The target was the mycothiol-dependent maleylpyruvate isomerase metal-binding domain-containing protein from Luteococcus.

Target sequence: MGQTGGMSENRKDVAARHEAVCKNFSRIVDGVRDWSAPTPVEGWQAVDVVRHLVEWSRGMFGSVEGVTFGQIGSVDADPADVWRHHCEQMQMLLENSKADNLVLENEHFGKQPLVDAVANYYVPDVFMHSWDLATATGQESGLDSAICHQMLEGMEKQEEMLRASGQFGTRQPVADDVSSEQRLAAFIGRDPYWAPPAE

Starting minibinder sequence: GPSPADPKGFFYLFFMALAMTGNPESLDYLSEKALERLLRLVDKLHKDGKFSDEMKKEMTDMTNAALKRAREERAKQ

Structure prediction before any mutation:
Amino acid sequence: MGQTGGMSENRKDVAARHEAVCKNFSRIVDGVRDWSAPTPVEGWQAVDVVRHLVEWSRGMFGSVEGVTFGQIGSVDADPADVWRHHCEQMQMLLENSKADNLVLENEHFGKQPLVDAVANYYVPDVFMHSWDLATATGQESGLDSAICHQMLEGMEKQEEMLRASGQFGTRQPVADDVSSEQRLAAFIGRDPYWAPPAE
Amino acid sequence: GPSPADPKGFFYLFFMALAMTGNPESLDYLSEKALERLLRLVDKLHKDGKFSDEMKKEMTDMTNAALKRAREERAKQ
Repeated sequence: MGQTGGMSENRKDVAARHEAVCKNFSRIVDGVRDWSAPTPVEGWQAVDVVRHLVEWSRGMFGSVEGVTFGQIGSVDADPADVWRHHCEQMQMLLENSKADNLVLENEHFGKQPLVDAVANYYVPDVFMHSWDLATATGQESGLDSAICHQMLEGMEKQEEMLRASGQFGTRQPVADDVSSEQRLAAFIGRDPYWAPPAE
Repeated sequence: GPSPADPKGFFYLFFMALAMTGNPESLDYLSEKALERLLRLVDKLHKDGKFSDEMKKEMTDMTNAALKRAREERAKQ
């Protein structure tokens, strides 16, 4: 997830970035053996990571006039199946040229292009939660270290407001030689050394 | 992860967008009502000692600029 600028990004480029981040997250989903496993997100099990991404994105983007999502099953019944259908539906939305004309607006947002909202809000959330799910399930995150570094640089500039939002935990200490993804995880309030409980 | 339905979750989303883009025009995606709430939040955080004087000034200036643009756009309608 590189810098995309505050200006509109080409829809096809957003679709490609969404495809890449969702392919990696889907790989992690396919490797989950225990959906009730604890995660680095306090109070969340593995299923909650998928529930979060699916529910908030469908709520936000499904409210947009002209967006119709197909039915999906219950996250609790089959989170992997729900994730796959959700990915497909989001990808189909982004690949449809009519999406260029769709506008997100609600009590908190003025008017913004739907494609920009997906790129600026949803894609980074999938990227960051890939670490949570991978770490919870003993898998490699697959996150690009250069992108982790770029995100961290941008977030450092906004640290005071990001902390004040209450959405990040307290920044966690980290050794000088940790990976970029561990440094990012620590910044957003995760334990960068978090590991699944021993069997 | 933050809930977009939570008012603080919305501000998180915009500060994440600003972090990712480096573009203060990301605030143009907030409604006038949300921008007014953001001004009050910035002032409160500064009074609580969580913001430097410089951060308060920067955020206030950016938010007021976005609010002015939003009001001008509404006046065209």

All structures were computer models, and the effects on binding were predicted from them rather than measured.

The first mutant carried isoleucine in place of Phe51, in a binder loop, and ranked better than the starting design. Isoleucine kept the ring's contacts with target Glu160 and Met161, while binder Met55 also reached Met161 and the backbone of binder Gly1 gained a hydrogen bond to target His52. A smaller hydrophobic side chain may have let its neighbours settle against the target. This mutant became the parent sequence.

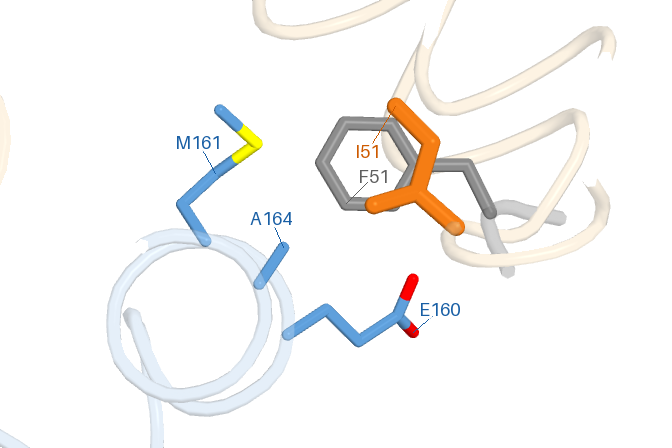
Isoleucine (orange) in place of binder Phe51 (gray), with target Glu160, Met161 and Ala164 in blue. These views use one predicted model apiece and draw its polar contacts as dashes; the text counts only contacts that most of the models share.

Glutamine in place of Tyr29 in binder helix 2, together with tyrosine in place of Val42 in helix 3, left the ranking about level. Gln29 still lay against target Gln112 but lacked tyrosine's contact with Pro113 and hydrogen bond to Asp116, and binder Met16 lost target Met128. Tyr42 rested on target Met161, which valine had only grazed, so gains and losses may have cancelled. Neither swap was kept.

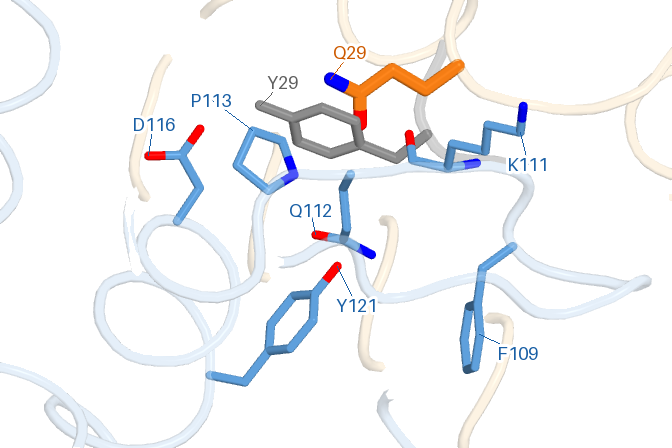
Glutamine in place of binder Tyr29, near target Lys111, Gln112, Pro113 and Asp116.

With alanine in place of Pro4, in the binder's N-terminal loop, predicted binding was essentially unchanged. Proline had lain against target Trp56 and Met60, whereas alanine only brushed Met60, suggesting that this packing contributed little. The parent sequence kept proline.

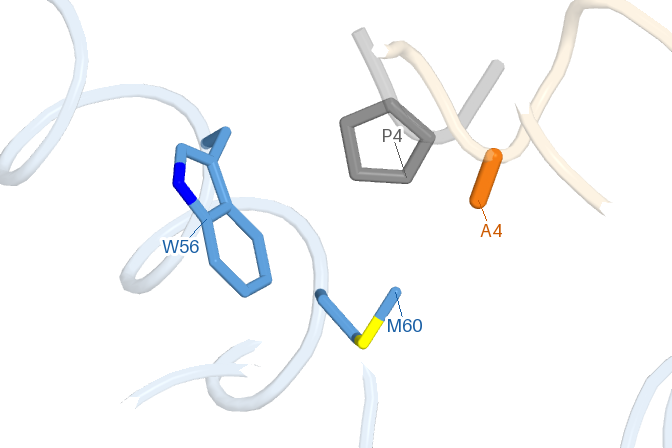
Alanine in place of binder Pro4, beside target Trp56 and Met60.

Asparagine in place of Thr21, in binder helix 1, ranked worse and was dropped. Both residues made only marginal contact with target Asn120, so the contacts did not explain the decline.

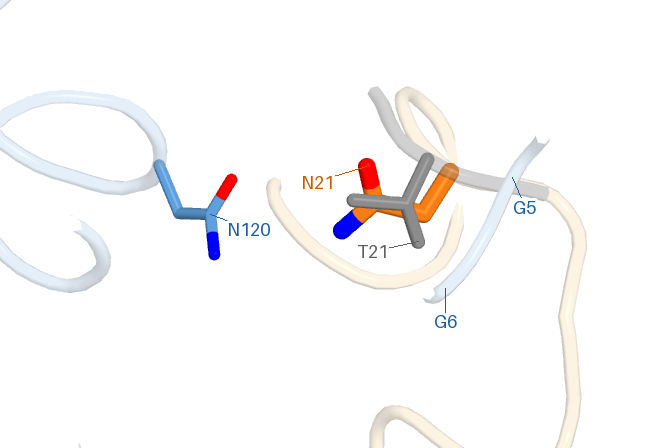
Asparagine in place of binder Thr21, with target Gly5, Gly6 and Asn120.

A mutant with tyrosine in place of Pro2, in the N-terminal loop, was expected to be a weaker binder. The side chain left target Gln167 for His52, which lost its hydrogen bond to binder Gly1. Binder Tyr12 gained hydrogen bonds to target Asp125 and Gln167, but both it and binder Met16 came away from target Leu162. The lost packing may have outweighed the new contacts, and Pro2 stayed.

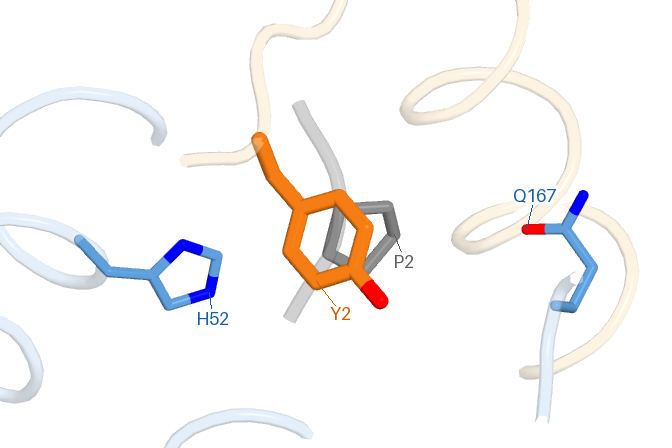
Tyrosine in place of binder Pro2, with target His52 and Gln167.

Tryptophan in place of the binder's loop residue Ile51 ranked far worse and was rejected. Isoleucine had fitted against target Glu160 and Met161, but the mutant could not be placed reliably on the target. The order of isoleucine, phenylalanine and tryptophan suggested that this site had limited room.

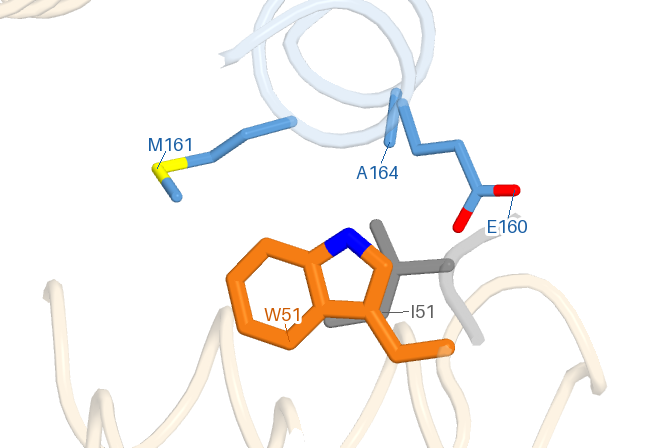
Tryptophan in place of binder Ile51, near target Glu160, Met161 and Ala164.

Isoleucine in place of binder Pro4 made no appreciable difference to the ranking. It covered target Trp56 and Met60 as proline had, although binder Gly1 lost its hydrogen bond to target His52. Like alanine, it pointed to a tolerant loop position, and the parent sequence stood.

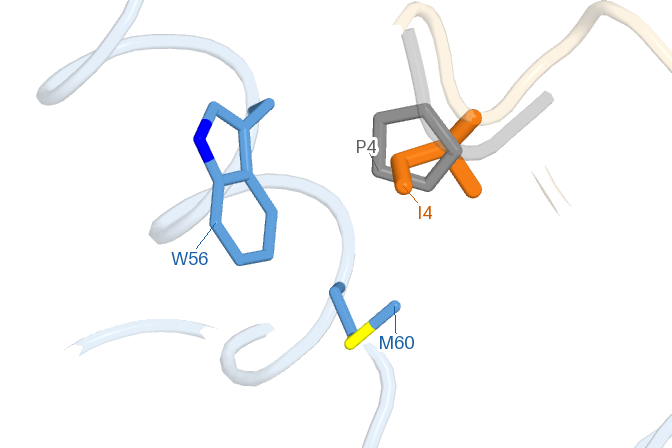
Isoleucine in place of binder Pro4, beside target Trp56 and Met60.

The mutant bearing asparagine in place of Tyr29 ranked alongside the parent sequence and was not retained. As with glutamine, contact with target Gln112 survived, those with Pro113 and Asp116 disappeared, and a main-chain hydrogen bond moved from target Gly110 to Lys111. Backbone pairing with this strand, which needs no aromatic ring, may have mattered more than the side chain.

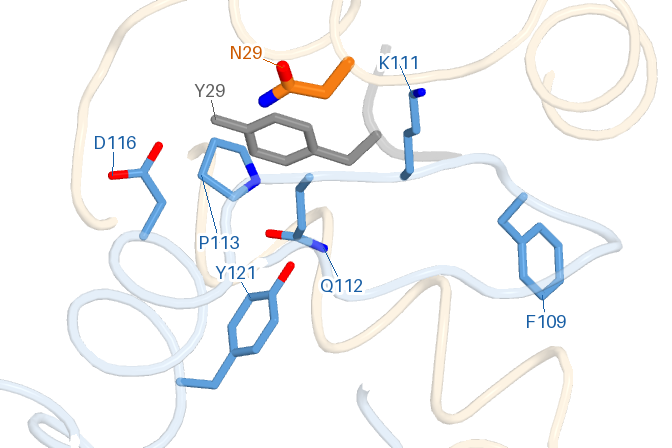
Asparagine in place of binder Tyr29, near target Lys111, Gln112, Pro113 and Asp116.

Arginine in place of Ala19, in helix 1, was expected to give a far weaker binder. Alanine had nestled against target Gly154, Met155 and Gln158, of which arginine retained only Met155. The binder shifted, and its Gly1, Pro2 and Tyr12 lost contacts with target His52, Gln167 and Leu162, respectively. A long, charged side chain probably suited this largely nonpolar patch poorly, and the swap was discarded.

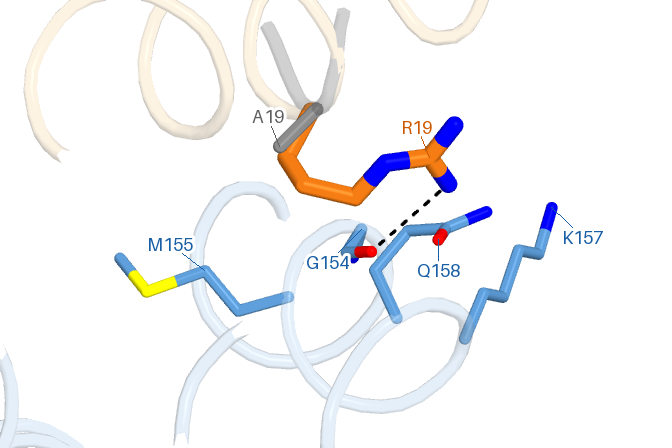
Arginine in place of binder Ala19, with target Gly154, Met155, Lys157 and Gln158.

Alanine in place of Phe15 and leucine in place of Ala17, both in binder helix 1, together ranked far better. Ala15 still touched target Met161 and Leu162, and Leu17 kept target Tyr121 but not Asn120. The binder's N-terminal loop rearranged: it gave up target His52, Met60 and Gln167, and its Pro4 met target Asn106, His108 and Phe109. Redistributing hydrophobic bulk may have seated the helix better, though neither swap was tested alone. Both entered the parent sequence.

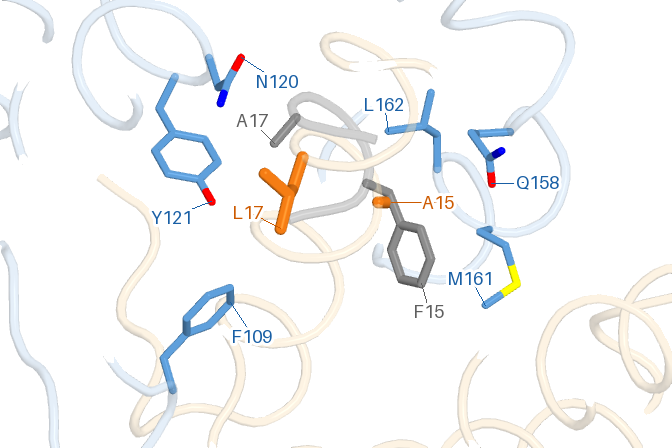
Alanine in place of binder Phe15 and leucine in place of Ala17, with target Asn120, Tyr121, Met161 and Leu162.

Valine in place of Phe14, in the same helix, was expected to make a stronger binder and was carried forward. Phenylalanine had only skimmed target Phe109 and Met161, and valine skimmed just Phe109. The gains lay elsewhere, with binder Ala19, Met20 and Leu45 meeting target Gly154, Met151 and Met161, respectively. Removing a bulky, little-used ring plausibly let the surrounding surfaces close up.

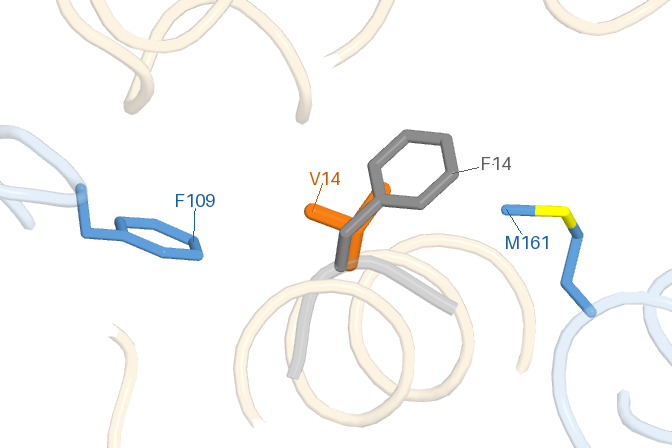
Valine in place of binder Phe14, near target Phe109 and Met161.

Tyrosine in place of binder Ala19 ranked about the same as the parent sequence, which kept alanine. The ring preserved the contacts with target Gly154, Met155 and Gln158 and added Met151, which binder Met20 in turn lost. Size alone therefore seemed unlikely to explain the arginine result, although the parent sequence had since changed.

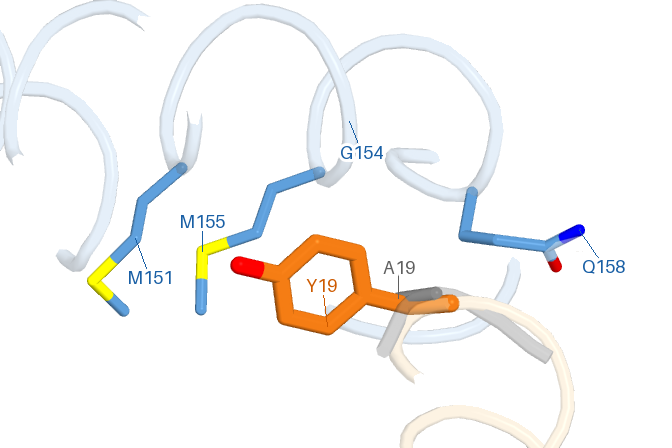
Tyrosine in place of binder Ala19, with target Met151, Gly154, Met155 and Gln158.

The next mutant combined phenylalanine in place of Pro4, lysine in place of Ala5 and, in helix 4, serine in place of Met55, with little effect on rank. Phe4 gained target Met60 and Leu104 but left His108, which Lys5 touched as alanine had. Ser55 hydrogen-bonded to target Glu160 but no longer reached Met161. Binder helix 1 also shed contacts with target Phe109, Tyr121 and Gly154, perhaps offsetting the gains. None of these swaps was adopted.

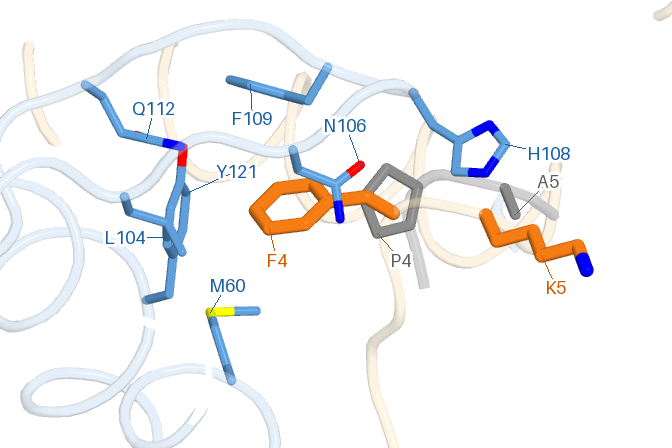
Phenylalanine in place of binder Pro4 and lysine in place of Ala5, with target Met60, Leu104, Asn106, His108 and Phe109.

Glutamate in place of Ala5 in the binder's loop, with valine in place of Phe11 and tyrosine in place of Met16 in helix 1, ranked better. Glu5 remained against target His108, and Val11 against target Met161 and Ser165. Tyr16 kept target Tyr121 and exchanged Leu162 for Pro124 and Met128, while the backbone of binder Leu13 gained a hydrogen bond to Tyr121. Aromatic rings often pack well on proline and methionine, which may have helped, but the effects could not be separated. All three swaps joined the parent sequence.

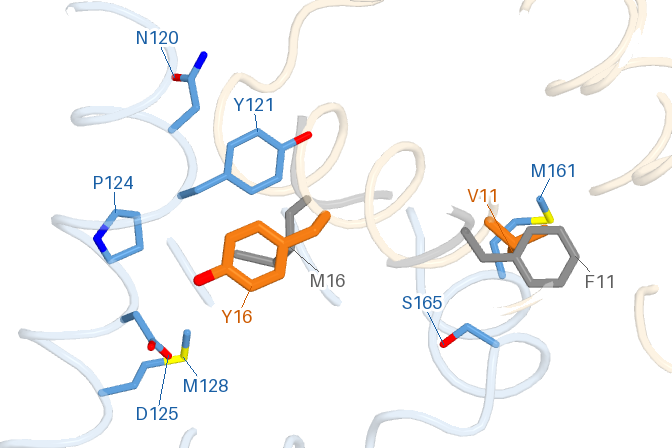
Tyrosine in place of binder Met16 and valine in place of Phe11, with target Tyr121, Pro124, Met128, Met161 and Ser165.

Lysine in place of Met59, in binder helix 4, was expected to bind about equally well and was not kept. Lysine maintained the packing against target Met161 and added a hydrogen bond to Gln158. Such a bond may gain little when water competes for both partners.

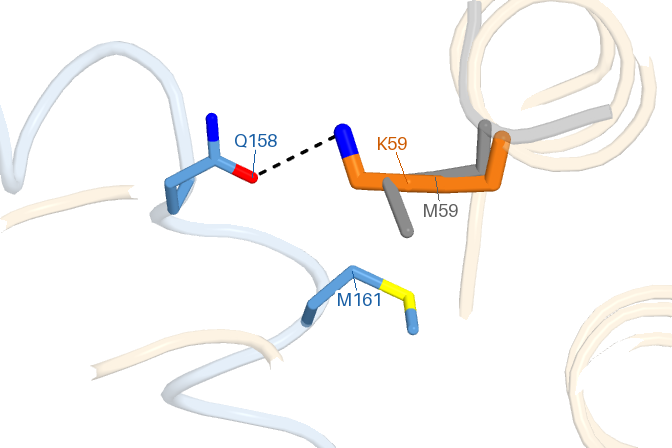
Lysine in place of binder Met59, beside target Gln158 and Met161.

With tyrosine in place of Ser31, in the loop after binder helix 2, the design ranked far worse. Serine had formed a main-chain hydrogen bond with target Phe109, whereas the mutant yielded no dependable binding arrangement. The large ring may have prevented the backbones from approaching, and serine was retained.

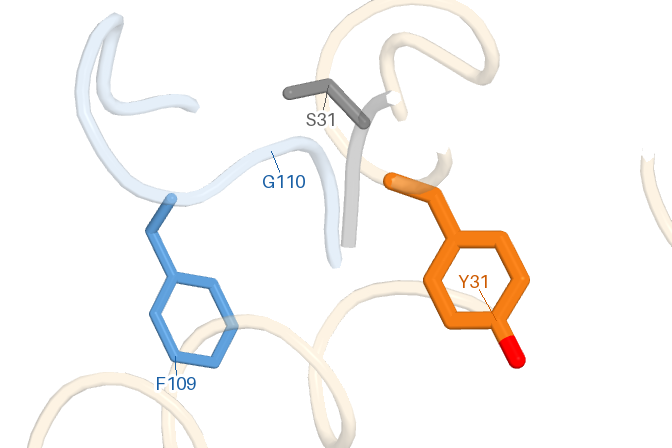
Tyrosine in place of binder Ser31, overlaid on the pose of the parent sequence, with target Phe109 and Gly110.

The best design carried Glu5, Val11, Val14, Ala15, Tyr16, Leu17 and Ile51. It ranked far better than the start, and its interface was predicted with confidence.

Final sequence: GPSPEDPKGFVYLVAYLLAMTGNPESLDYLSEKALERLLRLVDKLHKDGKISDEMKKEMTDMTNAALKRAREERAKQ

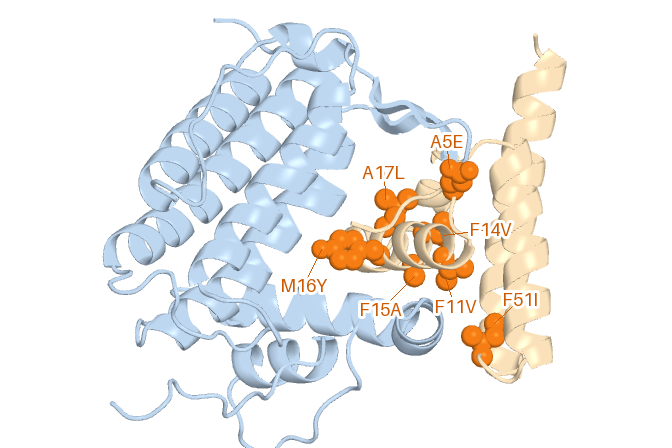
The final complex, with the target pale blue, the binder pale orange and side chains that differ from the start as orange spheres.

Overall, the predictions favored an interface carried by binder helix 1, with Tyr12 against target Leu162 and Phe168, and binder Leu13, Tyr16 and Leu17 around target Tyr121. Near target Met161 they preferred compact hydrophobic side chains to phenylalanine, individually at binder positions 14 and 51, and only within combined swaps at 11 and 15. Support for the larger Tyr16 and Leu17 likewise came from combinations. Binder positions 29 and 31 paired with a target strand through their backbones, the former accepting polar replacements and the latter favoring a small serine over tyrosine. Position 4 was permissive, position 19 accepted alanine or tyrosine, and mutants with new hydrogen bonds from 55 or 59 brought no clear predicted benefit. The binder swaps to avoid, by these predictions, were tryptophan at 51, arginine at 19 and tyrosine at 31, followed by tyrosine at 2 and asparagine at 21.